Scientist: How does a binder grip a site where hydrophobic side chains lie among positively charged arginines? It has to cover the nonpolar surface while keeping those charges paired or in water. The target is a phage head-tail adaptor from Alphaproteobacteria, and the binder is a 74-residue helical minibinder.

The target sequence is: MKAPVRVGDLRHRVIIESAVRTSDGAGGSTTEWNTVAEVWAAIWSRTADESFTLDRVAGTASHDIWIRHRSDVTPAMRFRCGARIFDILGAIDVEDRNAWLKCPCAERDL

The starting binder is: SNMTREERLRKIGRILFEIFELLKDDPELREEMSMTQTAEELGEMVNTMDNDDLDWLIERLEEKLAEIKEELAQ

Modelled complex:
Amino acid sequence: MKAPVRVGDLRHRVIIESAVRTSDGAGGSTTEWNTVAEVWAAIWSRTADESFTLDRVAGTASHDIWIRHRSDVTPAMRFRCGARIFDILGAIDVEDRNAWLKCPCAERDL
Amino acid sequence: SNMTREERLRKIGRILFEIFELLKDDPELREEMSMTQTAEELGEMVNTMDNDDLDWLIERLEEKLAEIKEELAQ
Repeated sequence: MKAPVRVGDLRHRVIIESAVRTSDGAGGSTTEWNTVAEVWAAIWSRTADESFTLDRVAGTASHDIWIRHRSDVTPAMRFRCGARIFDILGAIDVEDRNAWLKCPCAERDL
Repeated sequence: SNMTREERLRKIGRILFEIFELLKDDPELREEMSMTQTAEELGEMVNTMDNDDLDWLIERLEEKLAEIKEELAQ
């Protein structure tokens, strides 16, 4: 299946972040978010119909975020775009040819 | 790859020039195939790219050029 996204759709600069748990030296830990990369992205909203699929992952996604292909994106990560946070639910090589990565995401309400 | 960053940028420029030349007399196809970014936006994007990103972009632009040539050959 050919990806619907084009280079011209990459209009947002986003930060890929991963969570790292760090010891605080007192027996507890803190969670910190570290920058993995800063990339150009297309941020596409899902319709209400797309959000109510029987697939639980697809049913919770609010957006599909598209970036160039990379192999290091996992569901333990998130995108940050300014104040907006998008939890990554998956990372799909749509054409199976290392061109585009489709990332279903759930945007956090703050 | 053995290309420098400057060689990559020149190749990108040549591909974009060829795309523009093929589309200059076909405004409907130009709209369908054209990128919506301004020259300033494209420059900003390219300036953030390392060589792997630039190689990725070259591949995307070469695909676009081939699509345009196919459309014009019909």

Colleague: All the structures and outcomes here are computed predictions, and none has been tested by experiment.

Scientist: We compare each mutant with the incumbent, the best design so far, beginning with the starting binder. What does W56L in helix 4 do?

Colleague: Predicted affinity decreases sharply. Binder W56 rests against target V7, L10, R68 and W100 and hydrogen bonds to the backbone of A99. Leucine is smaller and has no side-chain donor, so it probably gives up both coverage and that bond. The mutant has no reliable placement on the target.

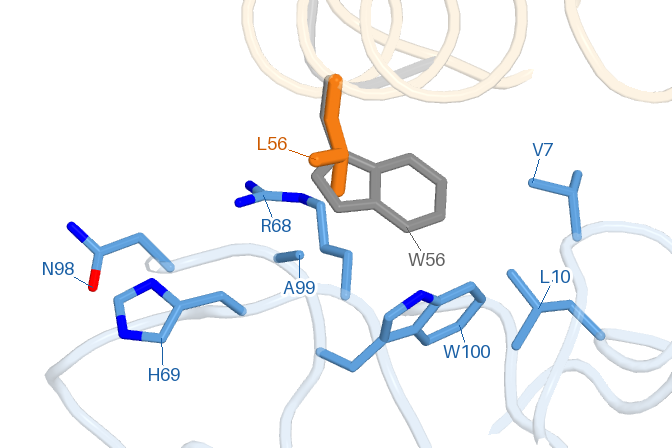
W56L overlaid on the incumbent's pose, with the old side chain gray, the new one orange, and target residues including V7, L10, R68 and W100 blue. Here and below, any dashes link polar atoms that lie close in one sampled model; the discussion ignores those that don't recur across predictions.

Scientist: And D53T, in the same helix?

Colleague: It ranks far lower. Binder D53 lies against target R68 and forms a salt bridge with it. The mutant's binding mode is uncertain, but neutral threonine cannot supply that charge pairing.

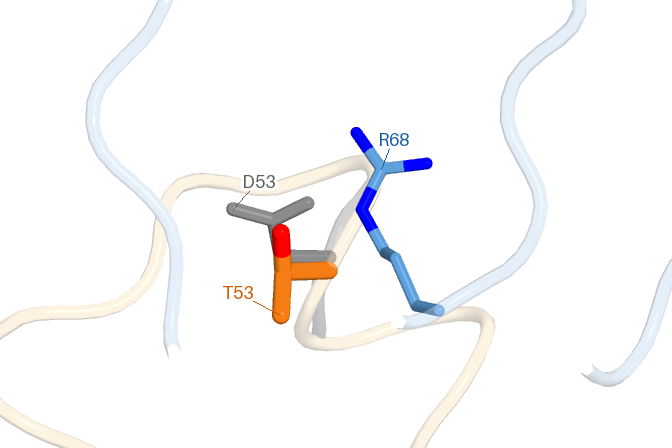
D53T superimposed on the incumbent's pose beside target R68.

Scientist: What about M45E in helix 3?

Colleague: That mutant underperforms badly in silico. Binder M45 covers target L10 and W40. Glutamate would bring a charge onto this nonpolar patch, and the cost of shedding its water may be why no convincing complex emerges.

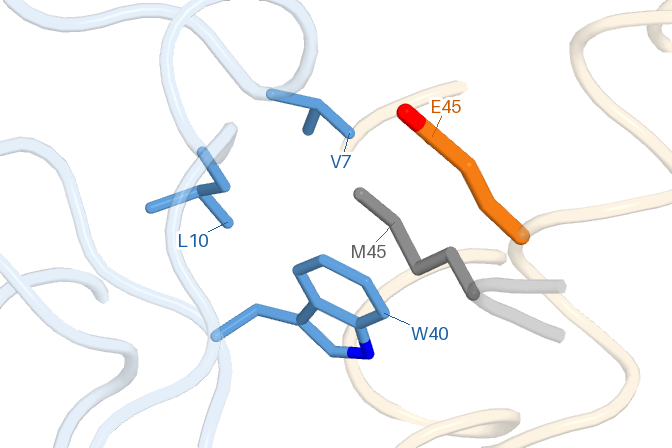
M45E overlaid on the incumbent's pose near target V7, L10 and W40.

Scientist: How does W56Y fare?

Colleague: It is a much poorer predicted binder, with no dependable pose. Tyrosine is aromatic and can donate a hydrogen bond, but its ring is smaller and its donor sits elsewhere. It probably cannot both cover target V7, L10 and W100 and reach the A99 backbone.

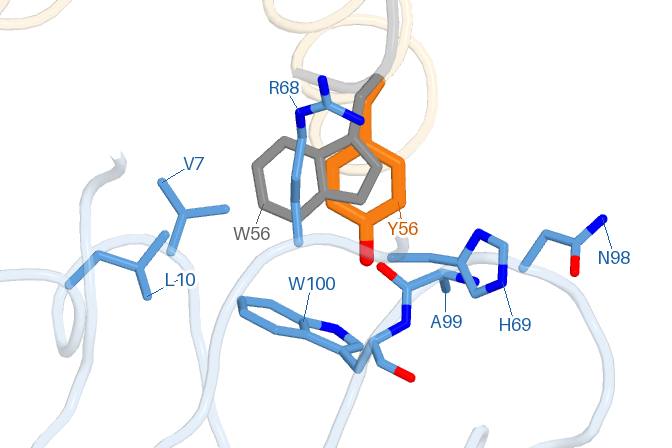
W56Y placed on the incumbent's pose among target V7, L10, A99 and W100.

Scientist: What happens with D53E?

Colleague: Predicted affinity decreases steeply, and the docking becomes uncertain. Glutamate keeps the charge but adds a methylene group, which suggests that the salt bridge to target R68 depends on reach as well.

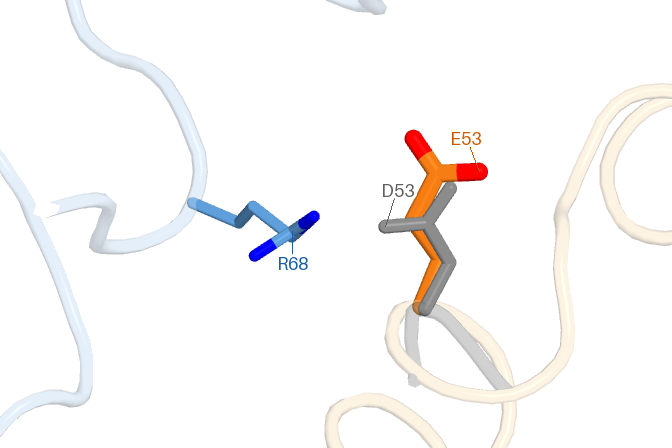
D53E overlaid on the incumbent's pose next to target R68.

Scientist: And E63L, farther along helix 4?

Colleague: It ranks lower. Binder E63 forms a salt bridge with target R97, whereas leucine finds no lasting partner. Binder R60 also loses its contact with target W100, so the ion pair may help seat this stretch of helix.

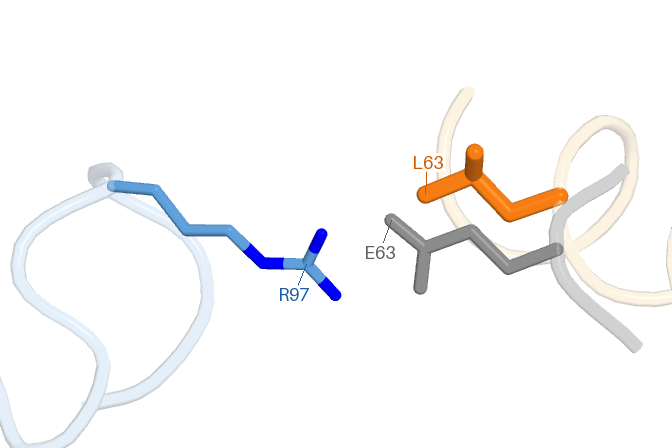
E63L shown with target R97.

Scientist: Suppose E63W comes together with E67D, both in helix 4.

Colleague: The pair is expected to hurt greatly, and the mutant cannot be placed with confidence. Tryptophan removes the charge that pairs with target R97, while aspartate shortens a side chain that only grazes target K2. Their separate effects are unknown.

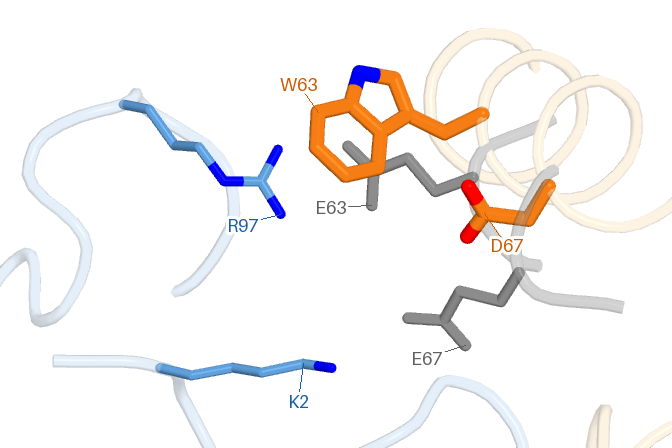
E63W and E67D shown with target K2 and R97.

Scientist: What does R60K do in that helix?

Colleague: It underperforms by a wide margin in silico. Binder R60 leans on target V7, A99 and W100, despite the like charge of target R97 nearby. Lysine stays positive but lacks the flat guanidinium group, which may matter for that packing. Its own contacts are uncertain.

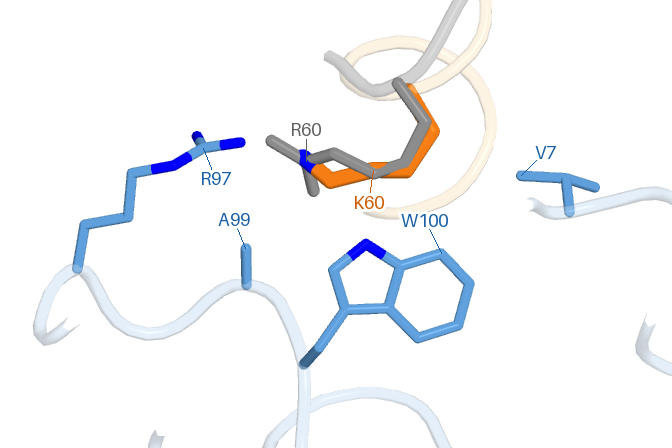
R60K among target V7, R97, A99 and W100.

Scientist: And D53A?

Colleague: This one ranks far lower, without a trustworthy pose. Alanine offers target R68 no charge and little surface, so the missing salt bridge is a likely cause.

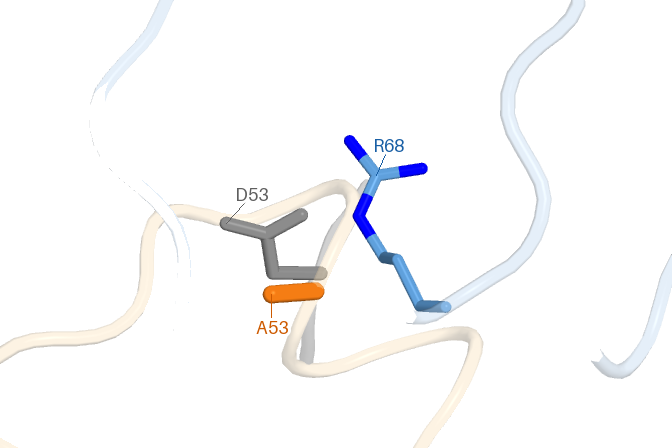
D53A superimposed on the incumbent's pose near target R68.

Scientist: How about E32K in helix 2 with Q37K in the following loop?

Colleague: Predicted affinity decreases greatly. In the incumbent, the backbone of E32 hydrogen bonds to target R6, and binder Q37 sits against target G8. The swaps add positive charge near an arginine-rich stretch, so repulsion is plausible, but there is no reliable complex to show it.

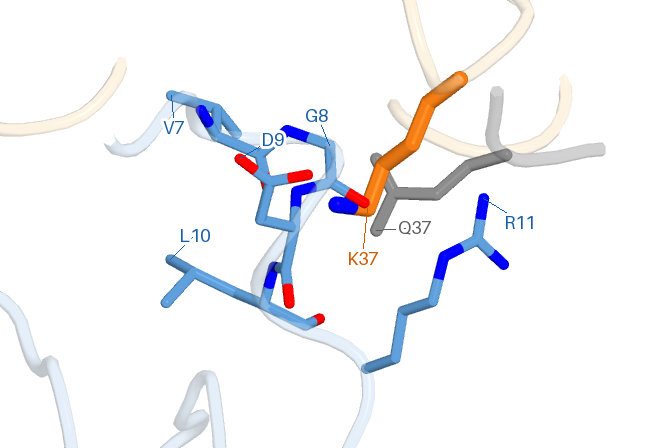
Q37K from the double mutant, overlaid on the incumbent's pose beside target V7 through R11.

Scientist: And E32K with M35F, which is in that loop too?

Colleague: This mutant outperforms the starting binder in silico and becomes the incumbent, so both swaps carry forward. The backbone bond to target R6 drops out, and neither K32 nor F35 touches the target consistently, nor does the original M35. The contacts don't explain the gain, and neither swap can take sole credit.

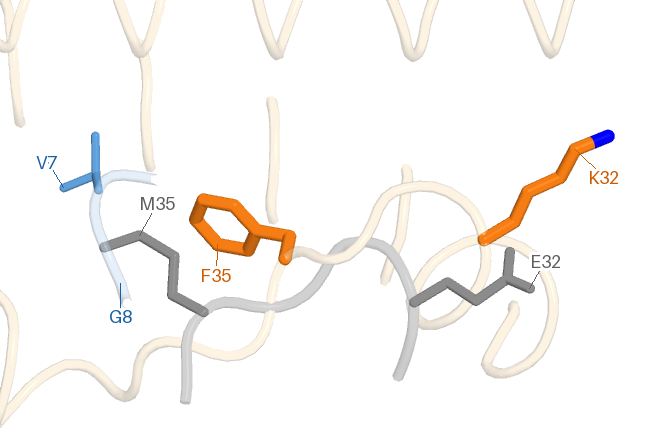
E32K and M35F shown with target V7 and G8.

Scientist: On that background, what does W56I do?

Colleague: It gives a far poorer predicted binder with an unresolved placement. Branched isoleucine lacks both the broad ring that meets target V7, L10, R68 and W100 and the donor for A99. As with leucine, hydrophobicity alone seems insufficient.

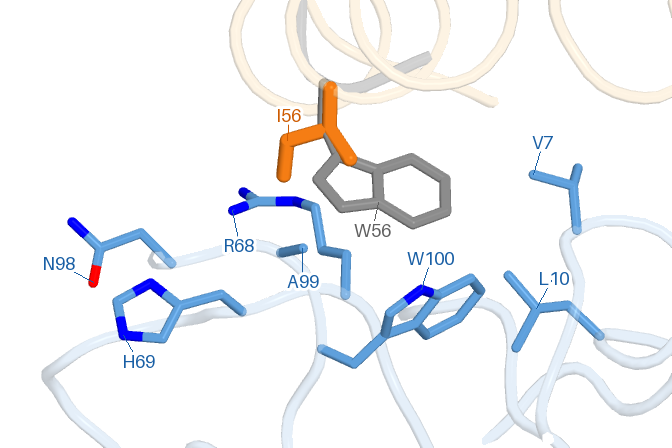
W56I overlaid on the incumbent's pose among target V7, L10, R68 and W100.

Scientist: What about E41K in helix 3?

Colleague: It is expected to hurt severely. Binder E41 forms a salt bridge with target R11 in the starting design, though it only brushes it in the incumbent. No clear pose emerges with lysine. Repulsion from R11 could explain the loss, since charges interact without touching.

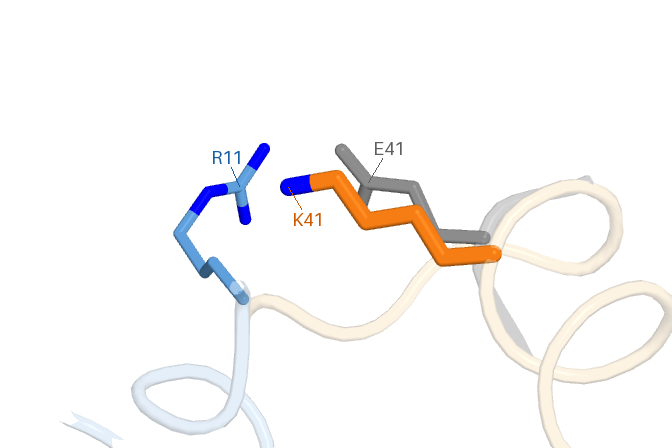
E41K placed on the incumbent's pose beside target R11.

Scientist: How does D53L compare?

Colleague: It ranks far below the incumbent, and its docking is doubtful. Leucine resembles aspartate in shape but cannot form the salt bridge to target R68. Taken with threonine, alanine and glutamate, it suggests a need for both negative charge and short reach.

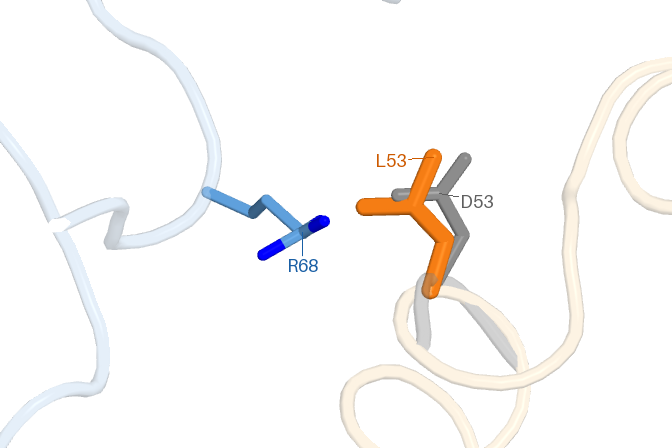
D53L superimposed on the incumbent's pose with target R68.

Scientist: And E44L in helix 3 with E67R in helix 4?

Colleague: Together they underperform heavily in silico, leaving no credible pose. In this incumbent, E44 rests on target W40, and binder E67 forms a salt bridge with target K2. Charge reversal could turn that attraction into repulsion, but altered packing at W40 may also contribute.

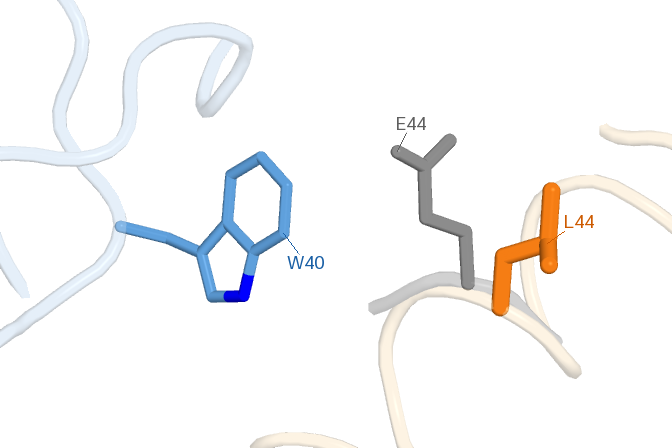
E44L from the double mutant, overlaid on the incumbent's pose near target W40.

Scientist: What does L42W do in helix 3?

Colleague: Predicted affinity increases, and this mutant becomes the incumbent. Binder L42 has no persistent target contact, whereas tryptophan reaches target V7. The binder's loop also gains hydrogen bonds, from S34 to target D9, T36 to target R11, and Q37 to the backbone of target G8. Some packing is lost, between M45 and target V7, D53 and target R68, and R60 and target A99. The larger ring seems to cover nonpolar surface while shifting the fit toward the loop.

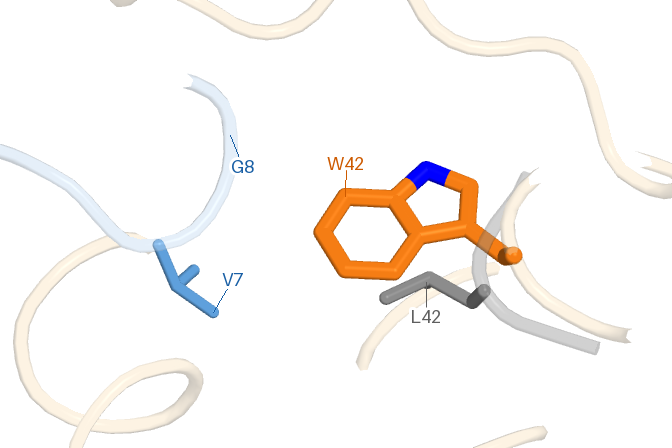
L42W beside target V7 and G8.

Scientist: What about M45R in helix 3 with R60A in helix 4?

Colleague: That is a much poorer predicted binder. Binder R45 still meets target W40 and hydrogen bonds to the backbones of V7 and L10, but loses methionine's packing against L10. Binder A60 keeps target V7 and avoids the like charge of R97, but gives up W100. Elsewhere, binder Q37 stops packing against target G8, as do binder E44 and T48 against target W40. The new bonds apparently cannot repay the lost packing, though the blame cannot be divided between the swaps.

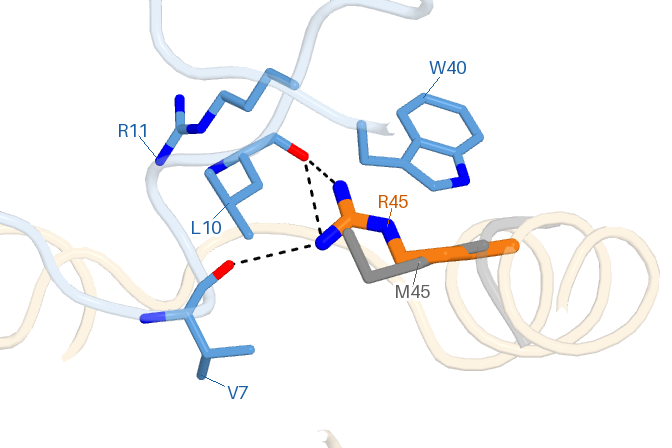
M45R from the double mutant, with target V7, L10, R11 and W40.

Scientist: And K64V in helix 4?

Colleague: It ranks higher and is kept. Binder K64 lies against target R6, bringing positive charges together. Valine only skims target R6 and V7, so relief from repulsion is a likelier explanation than new packing.

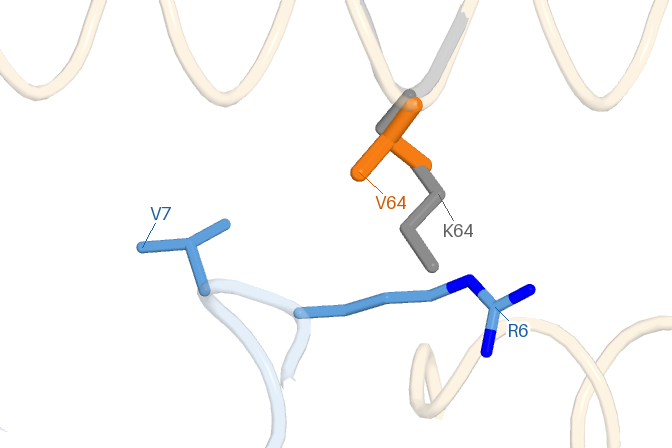
K64V next to target R6 and V7.

Scientist: Which design ranks highest overall?

Colleague: The one carrying E32K, M35F, L42W and K64V. It far outperforms the starting binder in silico, and its interface is predicted with confidence.

Its sequence is: SNMTREERLRKIGRILFEIFELLKDDPELREKMSFTQTAEEWGEMVNTMDNDDLDWLIERLEEVLAEIKEELAQ

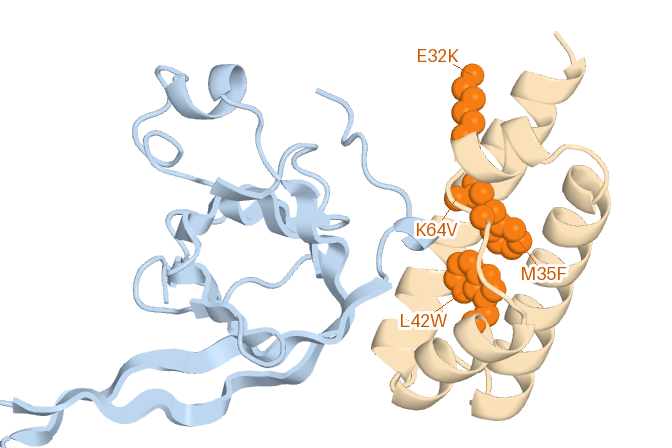
The final complex, with the target pale blue, the binder pale orange, and the side chains from E32K, M35F, L42W and K64V as orange spheres.

Scientist: So what does this target want from a binder?

Colleague: The predictions favor broad nonpolar cover over target V7, L10, W40 and W100. On the binder, that means tryptophan at 56 with its bond to the target backbone, methionine at 45, a large aromatic at 42 and arginine at 60. Binder L57 and L61 add cover over target V7, while binder E44 and T48 meet target W40.

Around that center, they favor acids facing the target's arginines: a short aspartate at 53 for R68, glutamate at 63 for R97, and probably glutamate at 67, which pairs with R6 in the final model. The binder's polar S34, T36 and Q37 supply hydrogen bonds, and a neutral side chain suits position 64.

They disfavor shrinking binder W56, lengthening or neutralizing D53, putting a charge at 45, or placing lysine at 41. Even conservative swaps such as D53E and R60K are expected to hurt greatly, so match each side chain's shape and reach as well as its charge.